# A nanobody against a Pedobacter response regulator

The target was a response regulator from Pedobacter, or possibly one domain of it. The site lay toward the C-terminal end of the sequence, where helices, a strand and loops presented a mix of charged and nonpolar side chains.

Target sequence: MRKVLIIEDDIDILNVMTTILKDSYHVLPISSPRQWKNDVEEFQPDIAIIDVHLGDEDGINICRELKSNSKTSHIKLVVTSALVIQPERLKEYCDAYLEKPFEIDNFTEIIEDVQLK

Starting nanobody (VHH): QVQLVESGGGLVQAGGSLRLSCAASGYTDGISRMGWYRQAPGKERELVAGIRVRVGETYYADSVKGRFTISRDNAKNTVYLQMNSLKPEDTAVYYCAAKDLAFGGKQYWGQGTQVTVSS

All structures and binding outcomes described here were predicted by computer, and none was measured in an experiment. Residues are numbered sequentially along each chain, not by an antibody scheme.

In the starting model, binder R33, R52 and R54 formed salt bridges with an acidic patch made of target E109, E112 and D113. In CDR3, L101 rested against target E109, A102 made a backbone hydrogen bond with target Y97, and F103 lay among target residues from P87 to Y97. Each mutant was made from the best design so far and compared with it.

## The arginines facing the acidic helix

R54Y, in CDR2, was computed to be strongly favorable and was carried forward. The arginine had formed a salt bridge with target D113, but it also sat near the positive charge of target K117. Tyrosine kept the packing against target D113, L116 and K117, and binder L101 gained contact with target N106. Relief of charge repulsion probably outweighed the lost salt bridge.

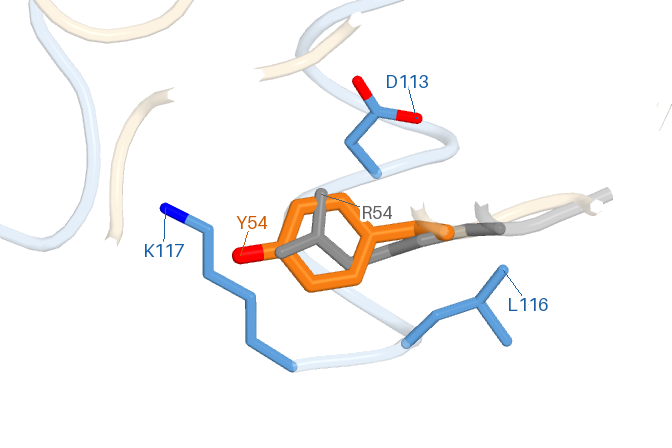
R54Y, with the old side chain in gray, the new one in orange, and target D113, L116 and K117 in blue. Throughout, dashed lines are the polar contacts of just the one model drawn; a bond that most other predictions lack is treated as absent in the text.

R33S, in CDR1, was predicted to be strongly unfavorable. Serine made no lasting contact in place of the salt bridge to target E109. The pose shifted, and binder A102 lost its backbone bond to target Y97, suggesting that the long, charged arginine helped position the whole nanobody.

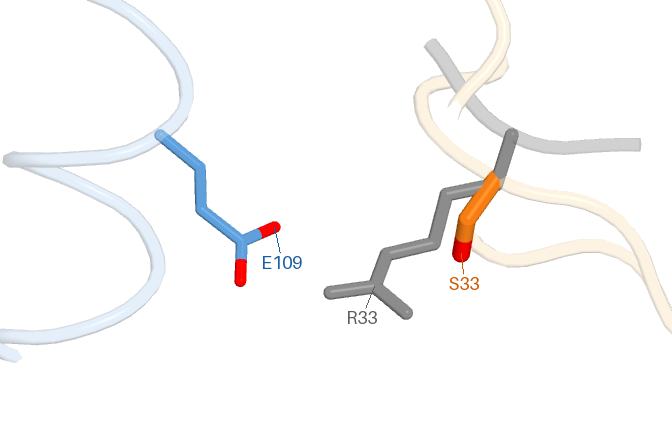
R33S beside target E109.

## CDR3 along the target's strand and helices

A102H made no appreciable difference to predicted binding, so alanine stayed. Histidine kept the contact with target A96 and added Y97 and I110, while its backbone bond moved from target Y97 to E99. Losses elsewhere may have offset the gains, as binder R52 gave up its salt bridge to target E109 and binder F103 lost some packing.

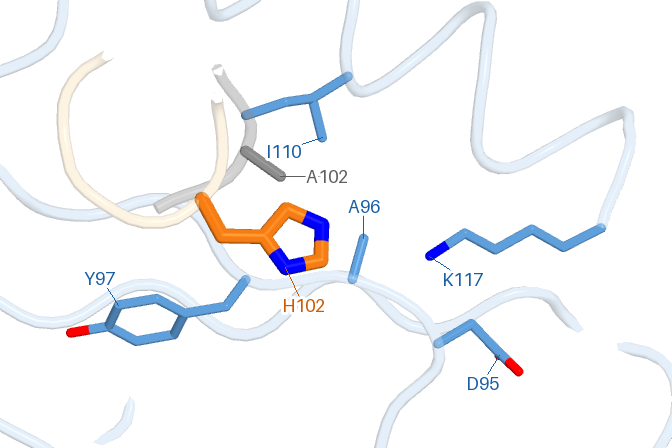
A102H with target D95, A96, Y97, I110 and K117, the old binder overlaid on the new pose.

Q107E was computed to be neutral and was not kept. Neither side chain made a persistent contact with the target, which probably left the added negative charge with little to act on.

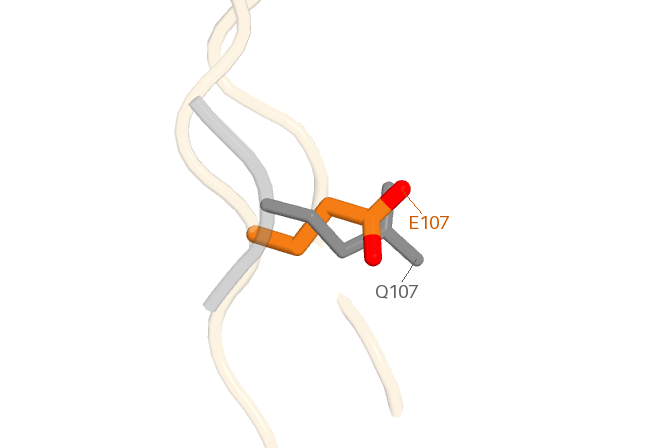
Q107E, with no target residue near enough to draw.

For L101Y, the prediction was strongly unfavorable. Leucine had fitted against target N106, E109 and I110, whereas the mutant could not be placed reliably on the target. The aromatic ring may have been too bulky, but there were no trustworthy contacts to confirm this.

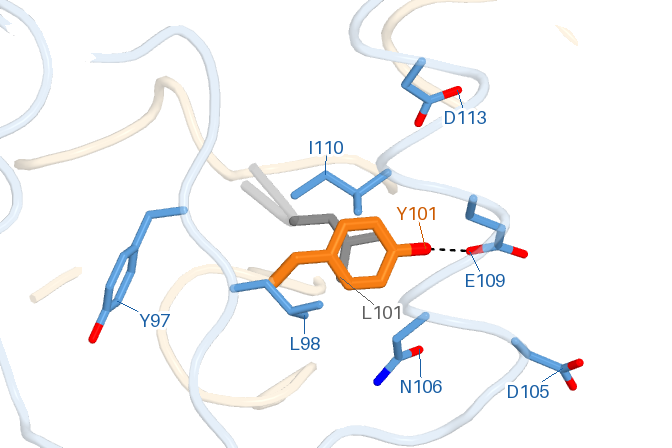
L101Y among target Y97, L98, D105, N106, E109, I110 and D113.

F103D came out as unfavorable in the computation. The phenyl ring had touched target P87, L90, K91 and the stretch from C94 to Y97, while aspartate reached only P87 and the nanobody shifted. A small, charged group was presumably a poor substitute for a broad nonpolar face.

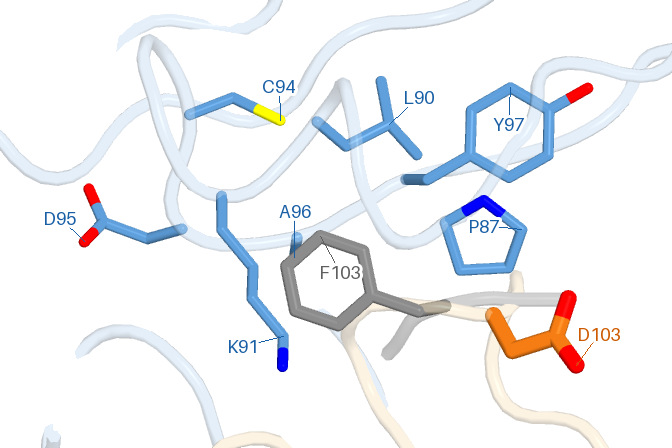
F103D with target P87, L90, K91 and C94 through Y97.

## CDR1 and CDR3 at the rim

Y27I, in CDR1, left predicted binding about where it was and was not adopted. Tyrosine had leaned on target K91, and isoleucine only grazed it, so that contact seemed to contribute little.

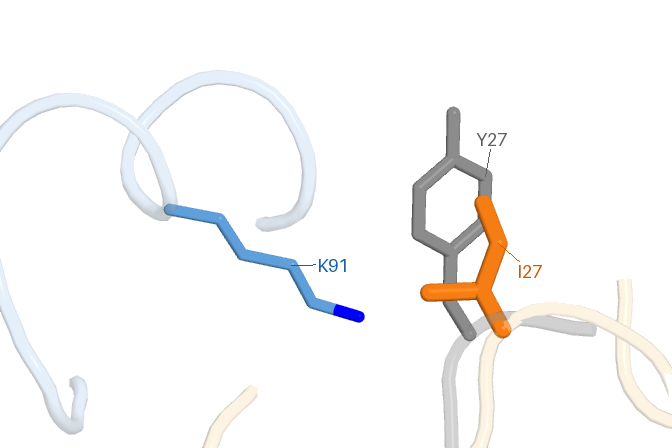
Y27I next to target K91.

G105N, in CDR3, was computed to be favorable and joined R54Y in the best design so far. Glycine had made no stable contact, and asparagine only brushed target N106. So light a touch did not explain the gain, although replacing a flexible glycine might have steadied the loop.

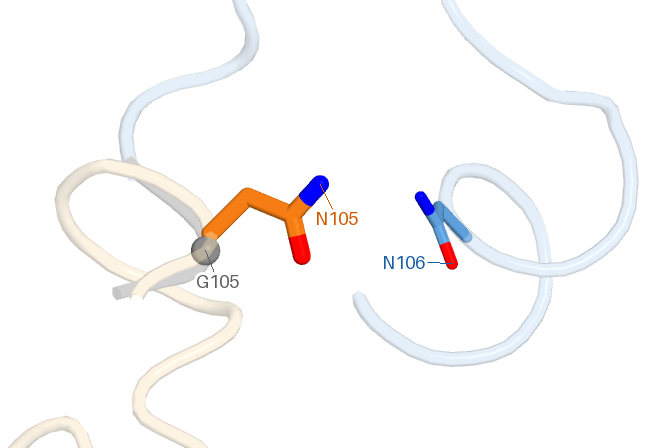
G105N next to target N106.

With D29E, in CDR1, the computed effect was neutral, and aspartate was retained. Both acidic residues only skimmed target K117, so the extra length of glutamate brought no firmer interaction.

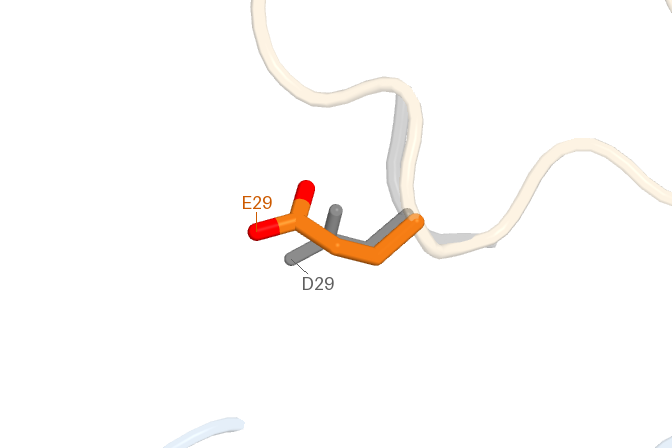
D29E, with no target residue within drawing distance.

## CDR3 and CDR2 at the center of the site

A102H, now made in the design carrying N105, was predicted to be favorable and was kept. Like alanine, histidine touched target A96 and held the backbone bond to target Y97. It also packed against target D113 and K117 and hydrogen bonded to both, as suits a ring that can donate and accept such bonds. The same mutation had been neutral before G105N, so its benefit appeared to depend on the surrounding loop.

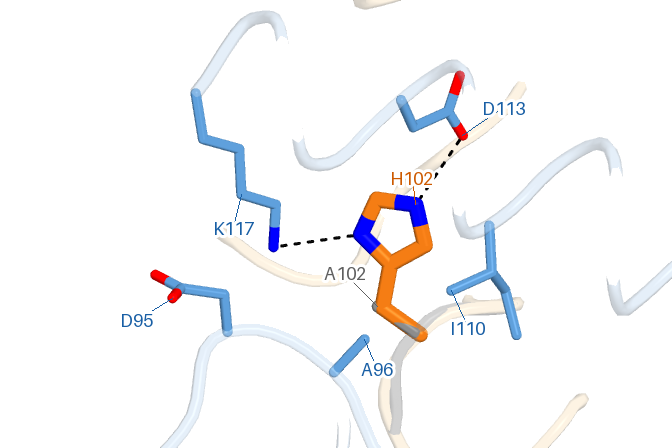
A102H with target D95, A96, I110, D113 and K117.

The computed effect of L101V was strongly unfavorable. Valine still touched target N106, E109 and I110, while binder R52 lost its packing against target E109 and binder S32 gained a hydrogen bond to it. These modest changes did not account for so large a penalty, though the shorter side chain may have filled the space less well.

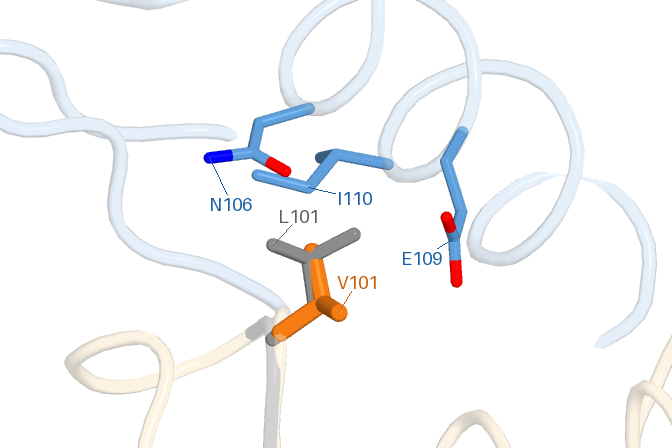
L101V against target N106, E109 and I110.

R52Y was modelled as strongly unfavorable. Arginine had formed salt bridges with target E109, E112 and D113, whereas tyrosine made only glancing contact with target D113 and L116. The nanobody moved, and its Y54 and L101 both lost packing. Unlike position 54, this position faced a cluster of carboxylates and appeared to need a positive charge.

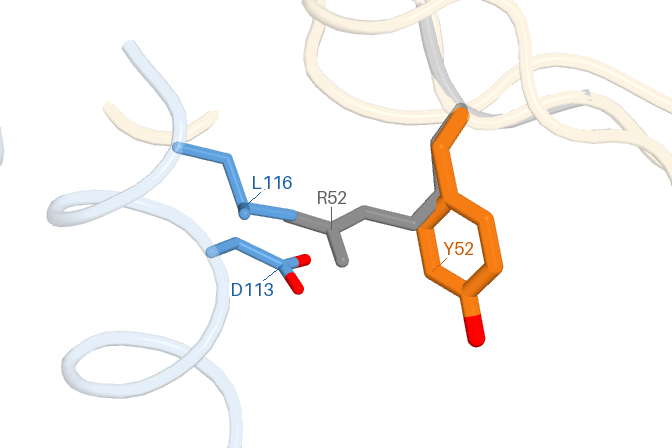
R52Y with target D113 and L116, the old binder overlaid on the new pose.

L101I gave an unfavorable prediction. Isoleucine stayed against target E109 and I110 but no longer reached N106. Because it is the same size as leucine and branches closer to the backbone, shape seemed to matter here as well as hydrophobicity.

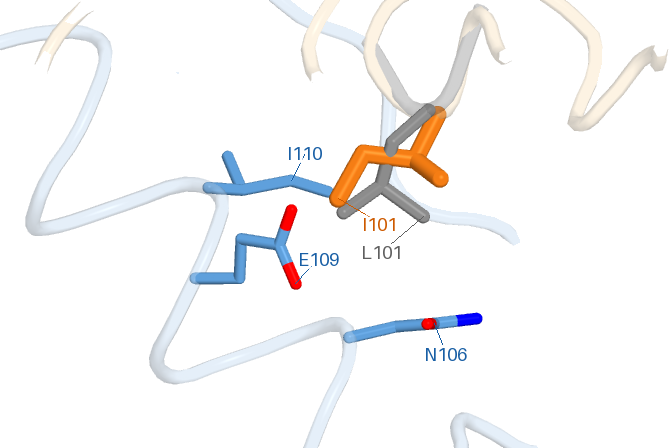
L101I with target N106, E109 and I110.

F103I was computed to be strongly unfavorable. Isoleucine touched only target Y97, giving up the ring's contacts with target P87, K91, C94, D95 and A96. Next door, binder H102 lost its hydrogen bond to target D113, and its backbone bond slipped from target Y97 to E99. A nonpolar side chain without the flat ring was apparently not enough to hold the loop in register.

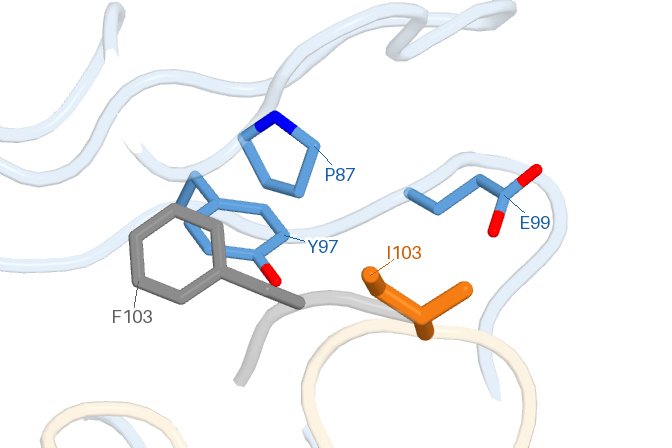
F103I with target P87, Y97 and E99, the old binder overlaid on the new pose.

For L101M, the computed outcome was unfavorable. Methionine kept the contacts with target N106 and E109 but lost I110, the one nonpolar partner. Its flexible, unbranched chain probably matched this surface less closely than leucine's forked tip.

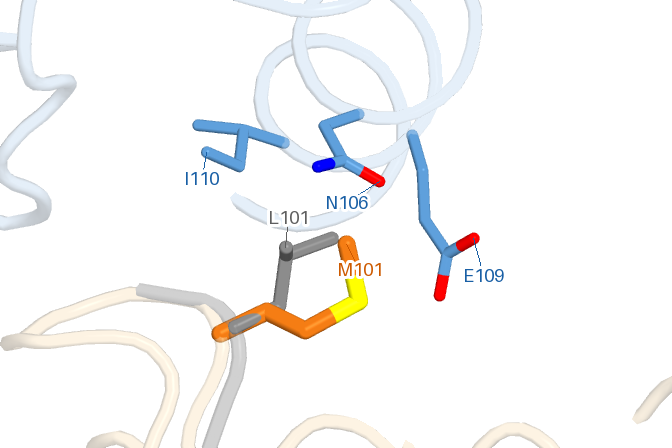
L101M beside target N106, E109 and I110.

F103Y was neutral in the prediction, and phenylalanine stayed. Tyrosine packed against target L90, K91 and D95 and hydrogen bonded to the backbone of target C94 and D95, while contacts with P87 and A96 lapsed. The new polar bonds seemed to compensate for the altered packing without adding to it.

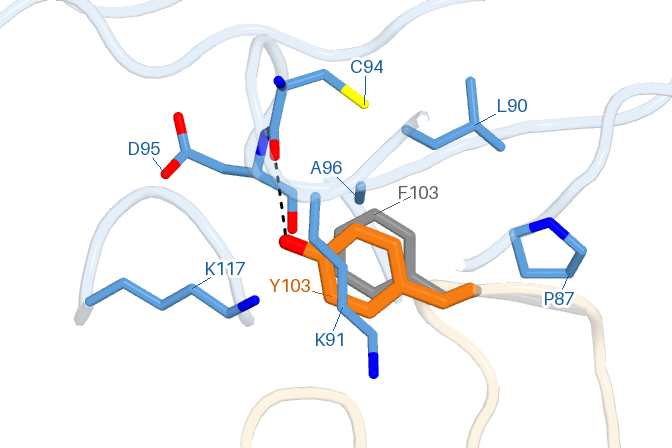
F103Y with target P87, L90, K91, C94, D95, A96 and K117.

## The CDR1 and CDR2 flanks

Y27W produced no real change in computed binding and was set aside. Tryptophan made no consistent contact where tyrosine had rested on target K91. As with isoleucine, giving up that packing appeared to cost little.

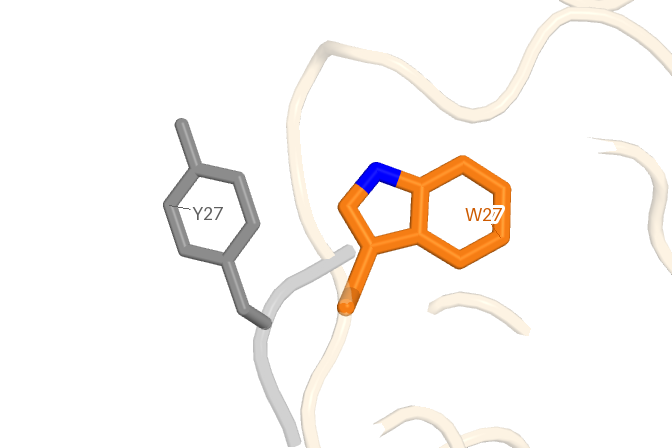
Y27W, with the old binder overlaid on the new pose and no target residue near enough to draw.

Y54R, which restored the starting residue, was computed to be strongly unfavorable. Arginine still lay against target D113, L116 and K117, but it brought positive charge back beside K117, this time without a salt bridge to D113. The result supported the inference that this spot preferred an uncharged side chain.

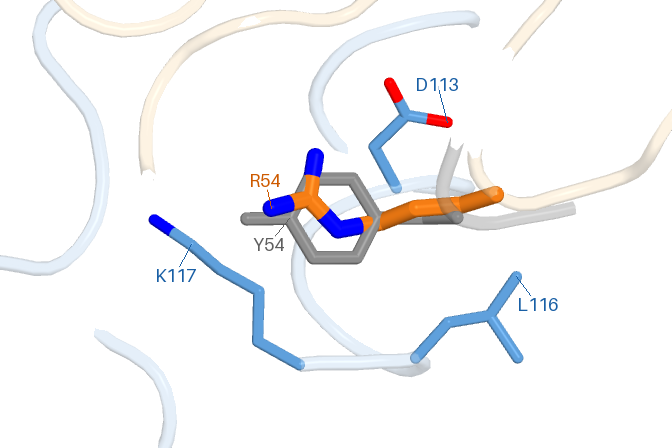
Y54R with target D113, L116 and K117.

The prediction for V55D was unfavorable. Valine had only lightly touched target D113 and L116, and aspartate settled against L116 in a shifted pose. Binder R33 gained salt bridges to target E112 and D113, but binder R52 lost its bridge to D113 and binder Y54 lost its packing there. An added carboxylate near the acidic patch may have pushed CDR2 out of place.

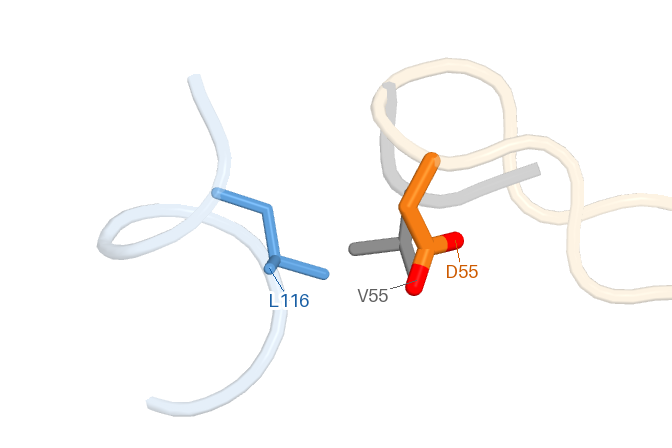
V55D with target L116, the old binder overlaid on the new pose.

## The interface as a whole

The best design overall carried R54Y, G105N and A102H. It was computed to be far more favorable than the starting nanobody, and its interface was predicted with confidence.

Final sequence: QVQLVESGGGLVQAGGSLRLSCAASGYTDGISRMGWYRQAPGKERELVAGIRVYVGETYYADSVKGRFTISRDNAKNTVYLQMNSLKPEDTAVYYCAAKDLHFGNKQYWGQGTQVTVSS

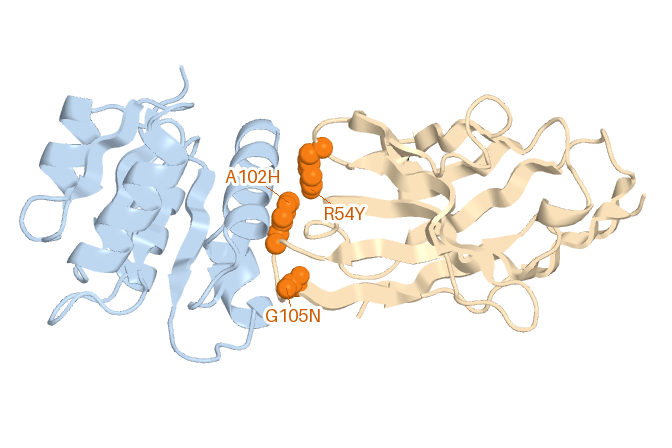
The final complex, with the target in pale blue, the binder in pale orange and the side chains that differ from the start as orange spheres.

The predictions favored arginines at binder positions 33 and 52, facing the acidic patch of target E109, E112 and D113, and an uncharged tyrosine at 54, against target D113, L116 and K117. In CDR3 they favored leucine at 101 and an aromatic ring, phenylalanine or tyrosine, at 103. Asparagine at 105 helped for unclear reasons, and with it in place, histidine at 102 linked the target's strand to D113 and K117. Binder positions 27, 29 and 107 tolerated the mutations tried.

The changes to avoid, by the same predictions, were a positive charge at binder position 54, a negative charge at 55, loss of the arginine at 33 or 52, a different size or shape at 101, and removal of the ring at 103.